# Changing a minibinder against a Mycolicibacterium holo-ACP synthase

The target was the malonate decarboxylase-specific holo-ACP synthase from Mycolicibacterium, or possibly one domain of it. The site was a surface of loops and strands mixing aromatic, charged and glycine residues.

Target sequence: MSTTYVPLTLGELVAHLRELGDAPVRGLSGNVHSHRAFYDRSATEPTDDVRNGAWLAEAYSAEIDTPLPGYGGGQYRVSADKVVYYARYGHDGPVIIGFERAADGVHELVLLDDRYRL

Starting 74-residue minibinder: QSLFERHKKILELLVESFKILAKNNLKKEFDILMKNYKIFVDIYDKTEKFLSKEERDIADELFDKIAKIIDGFQ

Predicted structure:
Amino acid sequence: MSTTYVPLTLGELVAHLRELGDAPVRGLSGNVHSHRAFYDRSATEPTDDVRNGAWLAEAYSAEIDTPLPGYGGGQYRVSADKVVYYARYGHDGPVIIGFERAADGVHELVLLDDRYRL
Amino acid sequence: QSLFERHKKILELLVESFKILAKNNLKKEFDILMKNYKIFVDIYDKTEKFLSKEERDIADELFDKIAKIIDGFQ
Repeated sequence: MSTTYVPLTLGELVAHLRELGDAPVRGLSGNVHSHRAFYDRSATEPTDDVRNGAWLAEAYSAEIDTPLPGYGGGQYRVSADKVVYYARYGHDGPVIIGFERAADGVHELVLLDDRYRL
Repeated sequence: QSLFERHKKILELLVESFKILAKNNLKKEFDILMKNYKIFVDIYDKTEKFLSKEERDIADELFDKIAKIIDGFQ
């Protein structure tokens, strides 16, 4: 298995997407937001859409280090060095540990959801 | 009370408390509540496995309300 079992940071996700190039990837929106309003955590909005890796890499890269409004007149920045969660805005969700190429040639996310571990 | 009923009560209190602090522009108190909220989320994450999917979905709606209030506080 060529995928890592360690949760990907946003920067690592971008690097993997660049390596995929024109290959299709299902499930990634290119949109990043806070994780449950914790500004030191990031999440990417889930989708059913298929988009190419290079496009996704550019979309995520454009959000890195962009100042965003925080509460009380503050600001925060999306950091490449932080783990990115796979979660709808306001919700919890799994982390991303890699990609697998499906039989149809579309790359699927490999997710680690530890909400049910004992 | 069940674990979920305790969590839901805390989440409902957090929603109302964040609303009041945001409405009254009470930033110092809001910062303190943020610290307490972070502590609760850590507890919730460790105990979430004992909740049903329905219970987690109800809690997620309350978390969504809290996040919207926090993100909207200027």

All structures and outcomes here are model predictions, so experiments could tell a different story. Each mutant was made from the best design so far and compared with it, and every change was in the binder.

## M34K and D71N

Think of M34K with D71N as a predicted downgrade to binding. It put a charge in place of a hydrophobic side chain on helix 2 and removed an acid from helix 3. Neither the start nor this mutant docked convincingly, so no contacts could explain the result.

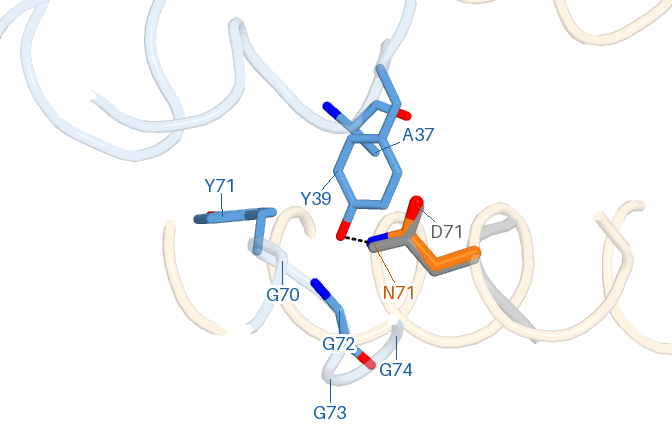
D71N near target Y39 and Y71, with the old binder laid onto the new pose, the old side chain gray, the new one orange and target residues blue. These views use one predicted model apiece and draw its polar contacts as dashes; the discussion ignores those that don't recur across predictions.

## K38E

In our computational screen, K38E was predicted to leave binding about the same. Reversing this helix 2 charge left the binder's placement unresolved, and the change was not kept.

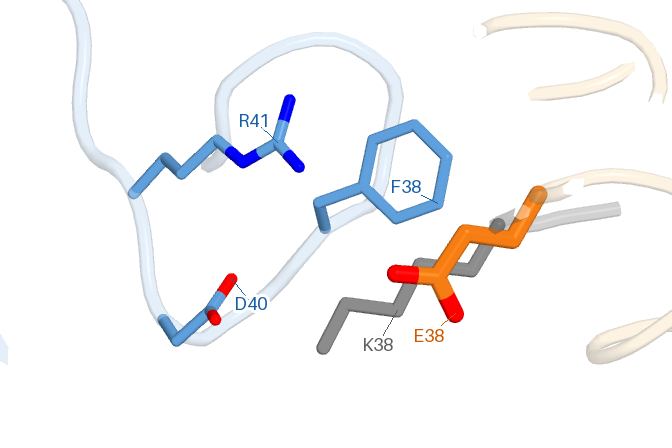
K38E beside target F38, D40 and R41.

## Y37D and K49D

The binder with Y37D and K49D was predicted to underperform the start. Helix 2 traded a ring and a positive charge for two acids, but without a reliable pose for either design, the cause stayed unclear.

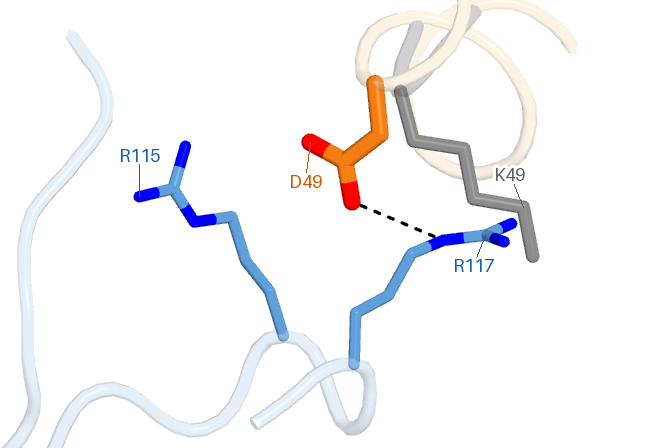
K49D near target R115 and R117, with the old binder laid onto the new pose.

## E61M

E61M amounted to a neutral change for predicted binding. Replacing a helix 3 acid with a flexible hydrophobic side chain produced no well-defined complex, and it was dropped.

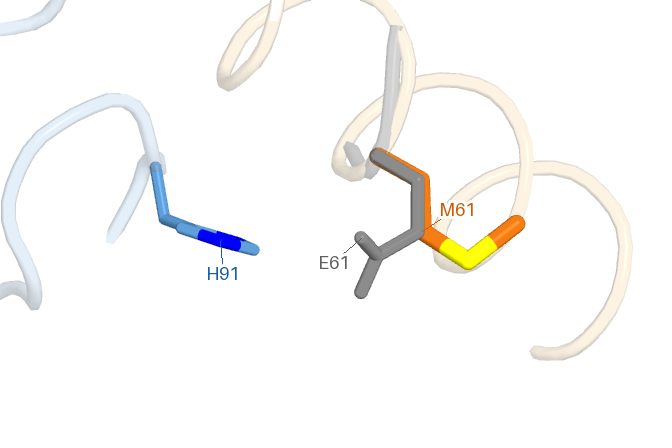
E61M beside target H91.

## E48N and R56I

E48N with R56I was predicted to weaken binding. Helices 2 and 3 each lost a charge, and docking remained too uncertain to interpret. The start was still the best design so far.

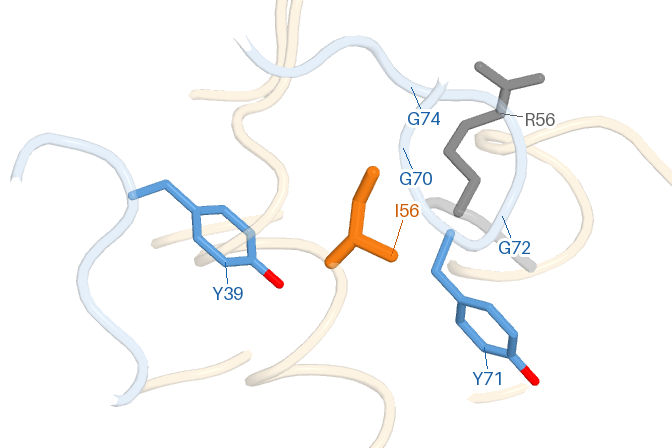
R56I near target Y39 and Y71, with the old binder laid onto the new pose.

## K38E and F73Y

The binder with K38E and F73Y was predicted to outbind the start, and both changes were carried forward. A credible pose emerged, with E38 on helix 2 resting against target F38 and forming a salt bridge to target R41, despite the target's acidic D40 nearby. The binder's loop residue Y73 lay against target Y71 and G72, making a backbone-to-backbone hydrogen bond with the latter.

Since K38E alone had been neutral, F73Y apparently made the difference, though it may have needed E38. The backbone bond did not explain why an extra hydroxyl helped.

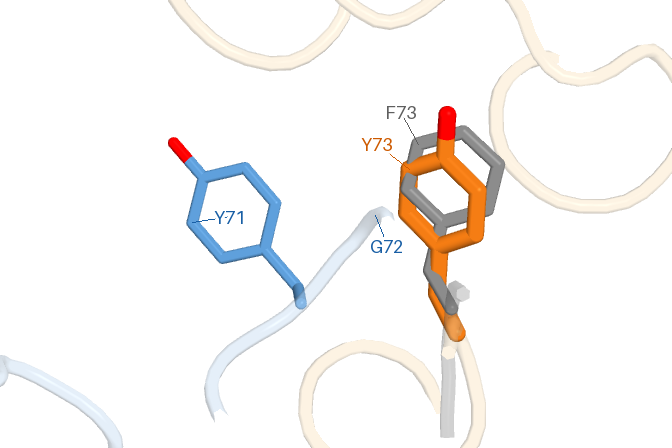
F73Y beside target Y71 and G72.

## V41Y and I70M

Think of V41Y with I70M as a large downgrade to modelled binding. V41 on helix 2 had nestled against target R36 and F38, and I70 on helix 3 against target A37 and Y71. The mutant no longer docked reliably, perhaps because a bulky ring or a longer chain fitted poorly where a compact, branched residue had been.

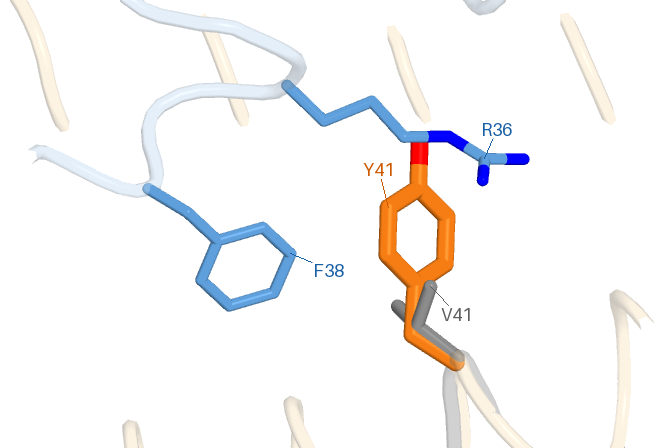
V41Y near target R36 and F38, with the mutant laid onto the earlier pose.

## Y37M and K49R

In our computational screen, Y37M with K49R was predicted to weaken binding sharply. On helix 2, Y37 had leaned on target F38, whereas K49 had only grazed target L118. The pose became uncertain. Lost aromatic packing seemed the likelier cause, since arginine preserved lysine's charge, but the changes were not tested separately.

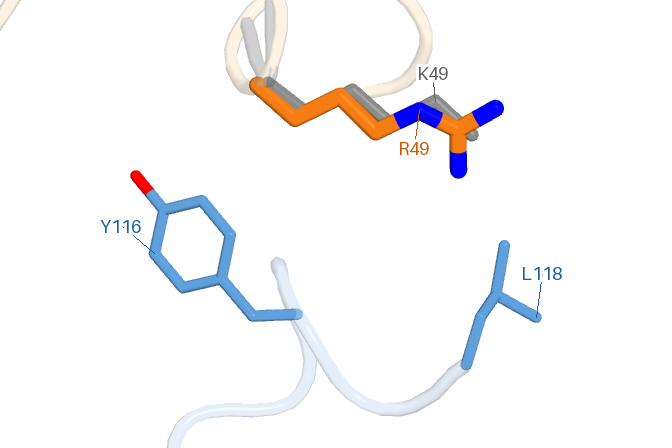
K49R near target Y116 and L118, with the mutant laid onto the earlier pose.

## Y37Q and D71P

The binder with Y37Q and D71P fell far below the best design so far in predicted binding. It gave up the ring contacting target F38 and the acid hydrogen-bonded to target Y89, and had no dependable pose. Proline, lacking a backbone NH, may also have disturbed helix 3.

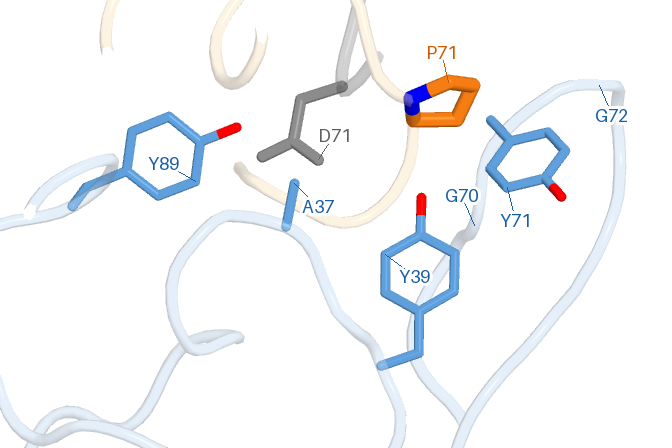
D71P near target Y39, Y71 and Y89, with the mutant laid onto the earlier pose.

## D31E and Y73F

D31E with Y73F was a predicted downgrade to binding. D31 on helix 2 had touched and hydrogen-bonded to target Y71, which binder Y73 also contacted. Lengthening the acid and removing the hydroxyl left the docking unresolved. That fitted a role for tyrosine at binder position 73, although D31E could have contributed.

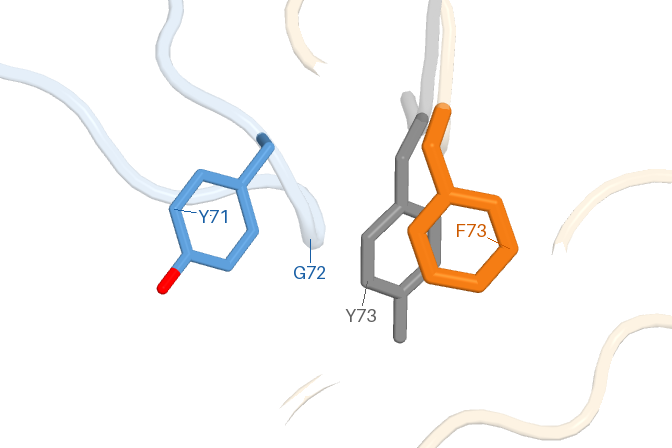
Y73F beside target Y71 and G72.

## K27M and E48T

K27M with E48T was predicted to strengthen binding, and both helix 2 changes were kept. M27 preserved lysine's contacts with target Y71 and G72, plausibly covering the ring without the cost of partly burying a charge. E48 had formed a salt bridge with target R115 but sat near target D92, so T48, which made no consistent contact, shed both an attraction and a possible repulsion.

Elsewhere, binder Y37 gained a hydrogen bond to the target R36 backbone, binder D60 met target H91, and binder E61 paired with target R88. Neither change could be credited alone.

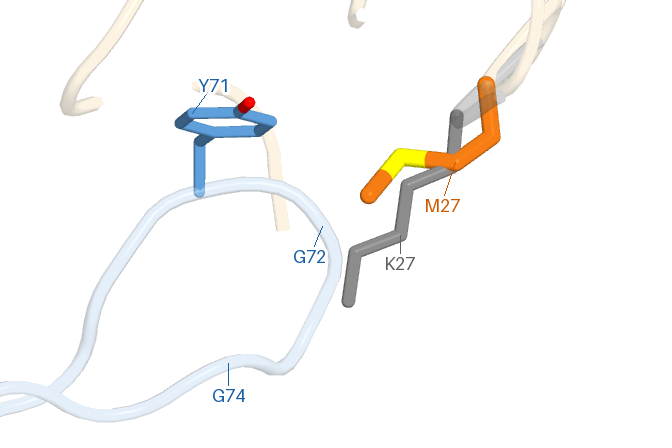
K27M beside target Y71, G72 and G74.

## A67Y and Q74V

The binder with A67Y and Q74V was expected to underperform the best design so far. A67 on helix 3 had sat against target Y89 and hydrogen-bonded to it through its own backbone. The larger tyrosine reached target R36 and G90 instead. At the binder's end, Q74 had skimmed target G72 and G73, while valine settled against target P69, G70 and Y71.

Binder M27 also came off target Y71, and binder D60 off target H91. The new contacts apparently failed to repay those losses.

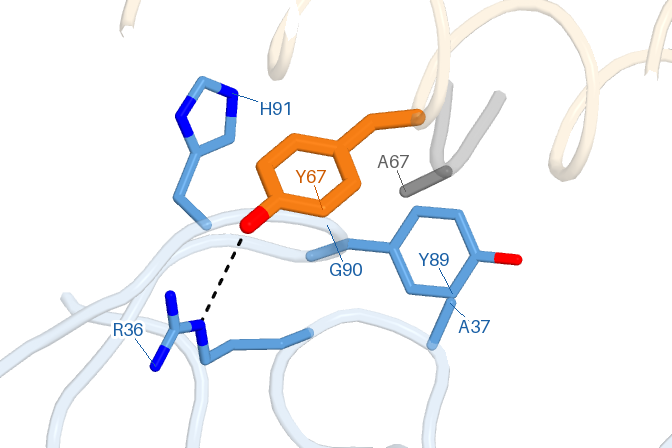
A67Y among target R36, Y89 and G90.

## E38K and Y44A

Think of E38K with Y44A as a downgrade to computed binding. Binder K38 still touched target F38, but its salt bridge went to target D40, leaving it beside the like charge of target R41. Also on helix 2, Y44A removed a glancing contact with target R36. Pairing with target R41 may have been preferable, though the second change clouded that inference.

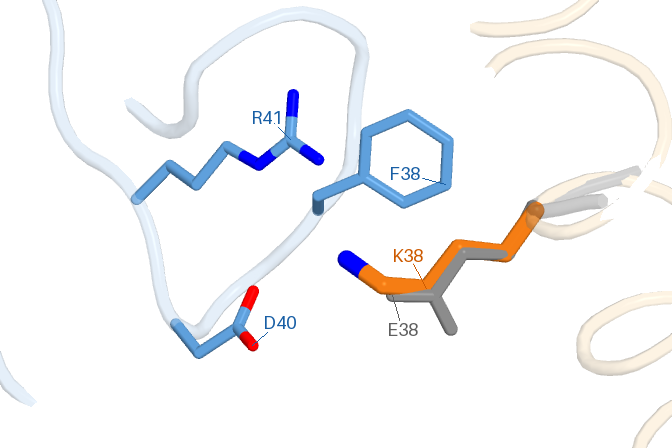
E38K beside target F38, D40 and R41.

## D31I and R56V

In our computational screen, D31I with R56V was predicted to strengthen binding, and this mutant became the best design so far. Binder I31 gave up the hydrogen bond to target Y71 and only brushed its partner. On helix 3, R56 had lacked a steady contact, whereas valine packed against target Y116.

Nearby, binder T48 gained a hydrogen bond to the target R115 backbone, and the backbones of binder F50 and L51 bonded to target R117. A small hydrophobic residue may have let the target's tail settle closer, but R56V was never tested alone.

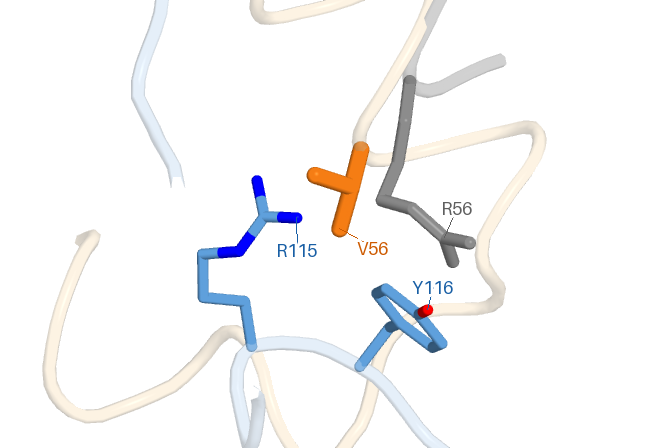
R56V beside target R115 and Y116.

## K19S and D71N

The binder with K19S and D71N was predicted to underperform the best design so far by a wide margin. Position 19 on helix 1 had no lasting target contact either way. Binder N71 still touched target Y89 but lost aspartate's hydrogen bonds to target Y39 and Y89. The pose shifted, and binder Y37 left target F38. A neutral amide may have held those hydroxyls less well, though an indirect effect of K19S remained possible.

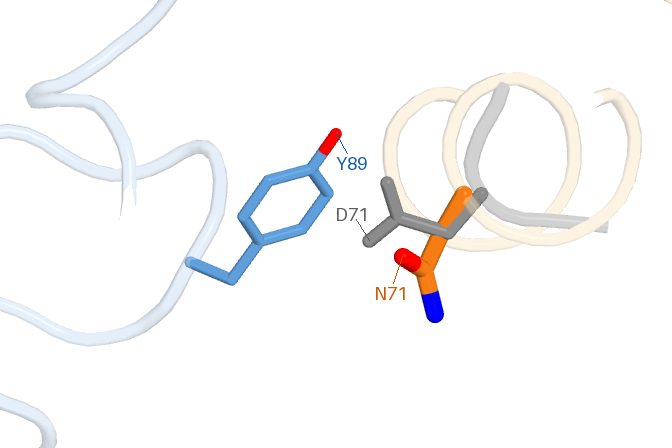
D71N near target Y89, with the old binder laid onto the new pose.

## M27Y and D71N

M27Y with D71N came out as a predicted downgrade to binding. This time binder N71 kept both hydrogen bonds, so asparagine did not inevitably break them. Binder Y27 touched target G72 but lost methionine's contact with target Y71. The salt bridge from binder E38 to target R41 also disappeared, as did the bond from binder A67 to target Y89. Either change could have been responsible.

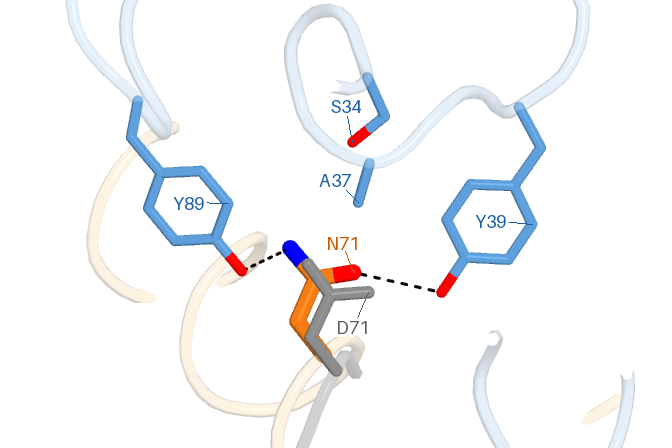
D71N beside target Y39 and Y89.

## I43Q

I43Q was predicted to strengthen binding and was carried forward. Neither side chain at this helix 2 position consistently touched the target, and the only gain was binder E38 packing against target R41. A polar residue may have suited a spot outside the interface, but the contacts did not really explain the result.

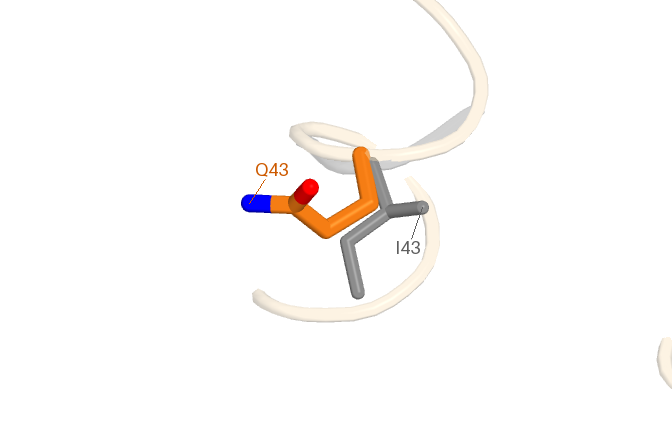
I43Q, with no target residue close enough to be drawn.

## Y44V and D64N

The binder with Y44V and D64N trailed far behind the best design so far in predicted binding. Y44 had only grazed target R36, while D64 on helix 3 had lain against target G90 and H91, sharing a backbone hydrogen bond with the glycine. No trustworthy pose remained. Losing the charge or the ring could have mattered, as could valine's poor fit in helices.

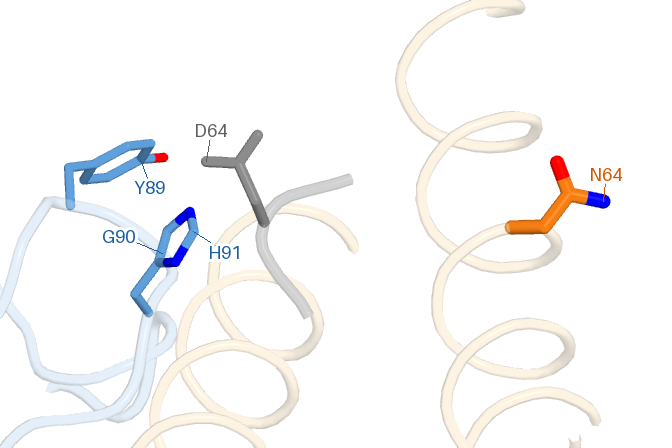
D64N near target Y89, G90 and H91, with the mutant laid onto the earlier pose.

## E38I

Think of E38I as a large downgrade to predicted binding. Isoleucine kept the contact with target F38 but lost both the packing and the salt bridge with target R41. This single change suggested that pairing with that arginine was worth much more than escaping repulsion from target D40.

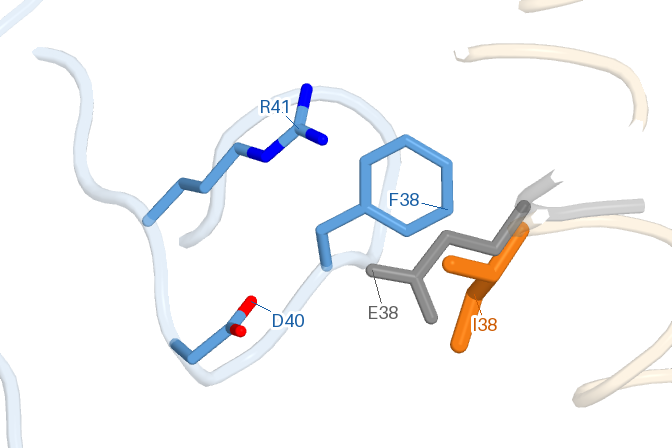
E38I beside target F38, D40 and R41.

## The final design

The overall best was the I43Q mutant, which also carried K27M, D31I, K38E, E48T, R56V and F73Y. It was predicted to bind far better than the start, with a confidently modelled interface.

Final sequence: QSLFERHKKILELLVESFKILAKNNLMKEFIILMKNYEIFVDQYDKTTKFLSKEEVDIADELFDKIAKIIDGYQ

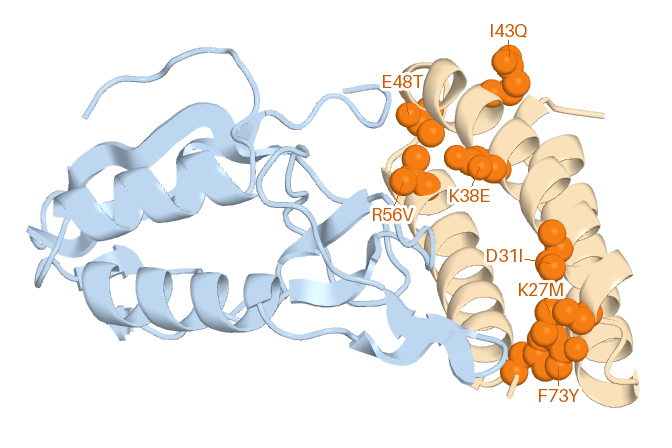
The final complex, with the target pale blue, the binder pale orange and side chains that differ from the start as orange spheres.

## What this target wanted from a binder

The predictions favored an interface built on helices 2 and 3, with hydrophobic and aromatic side chains covering the target's rings. Binder M34, Y37 and V41 surrounded target F38, while binder M27, F30, M34, I70 and Y73 gathered around target Y71. Tyrosine was preferred to phenylalanine at binder position 73. A compact valine at binder position 56 met target Y116, beside hydrogen bonds from binder residues 48 to 51 to the target's tail.

They also favored well-placed acids, most clearly binder E38 against target R41. Binder D42 paired with the same arginine, and binder D45 with target R36. Along helix 3, D60, D64 and the small A67 followed the target's Y89 to D92 loop, and D71 hydrogen-bonded to target Y39 and Y89.

The clearest thing to avoid was trading the acid at binder position 38 for a hydrophobic residue. With less certainty, because the changes came in pairs, the predictions also disfavored removing the binder's rings at 37 and 44, adding bulk at 27, 41 or 67, and replacing its aspartates at 64 and 71.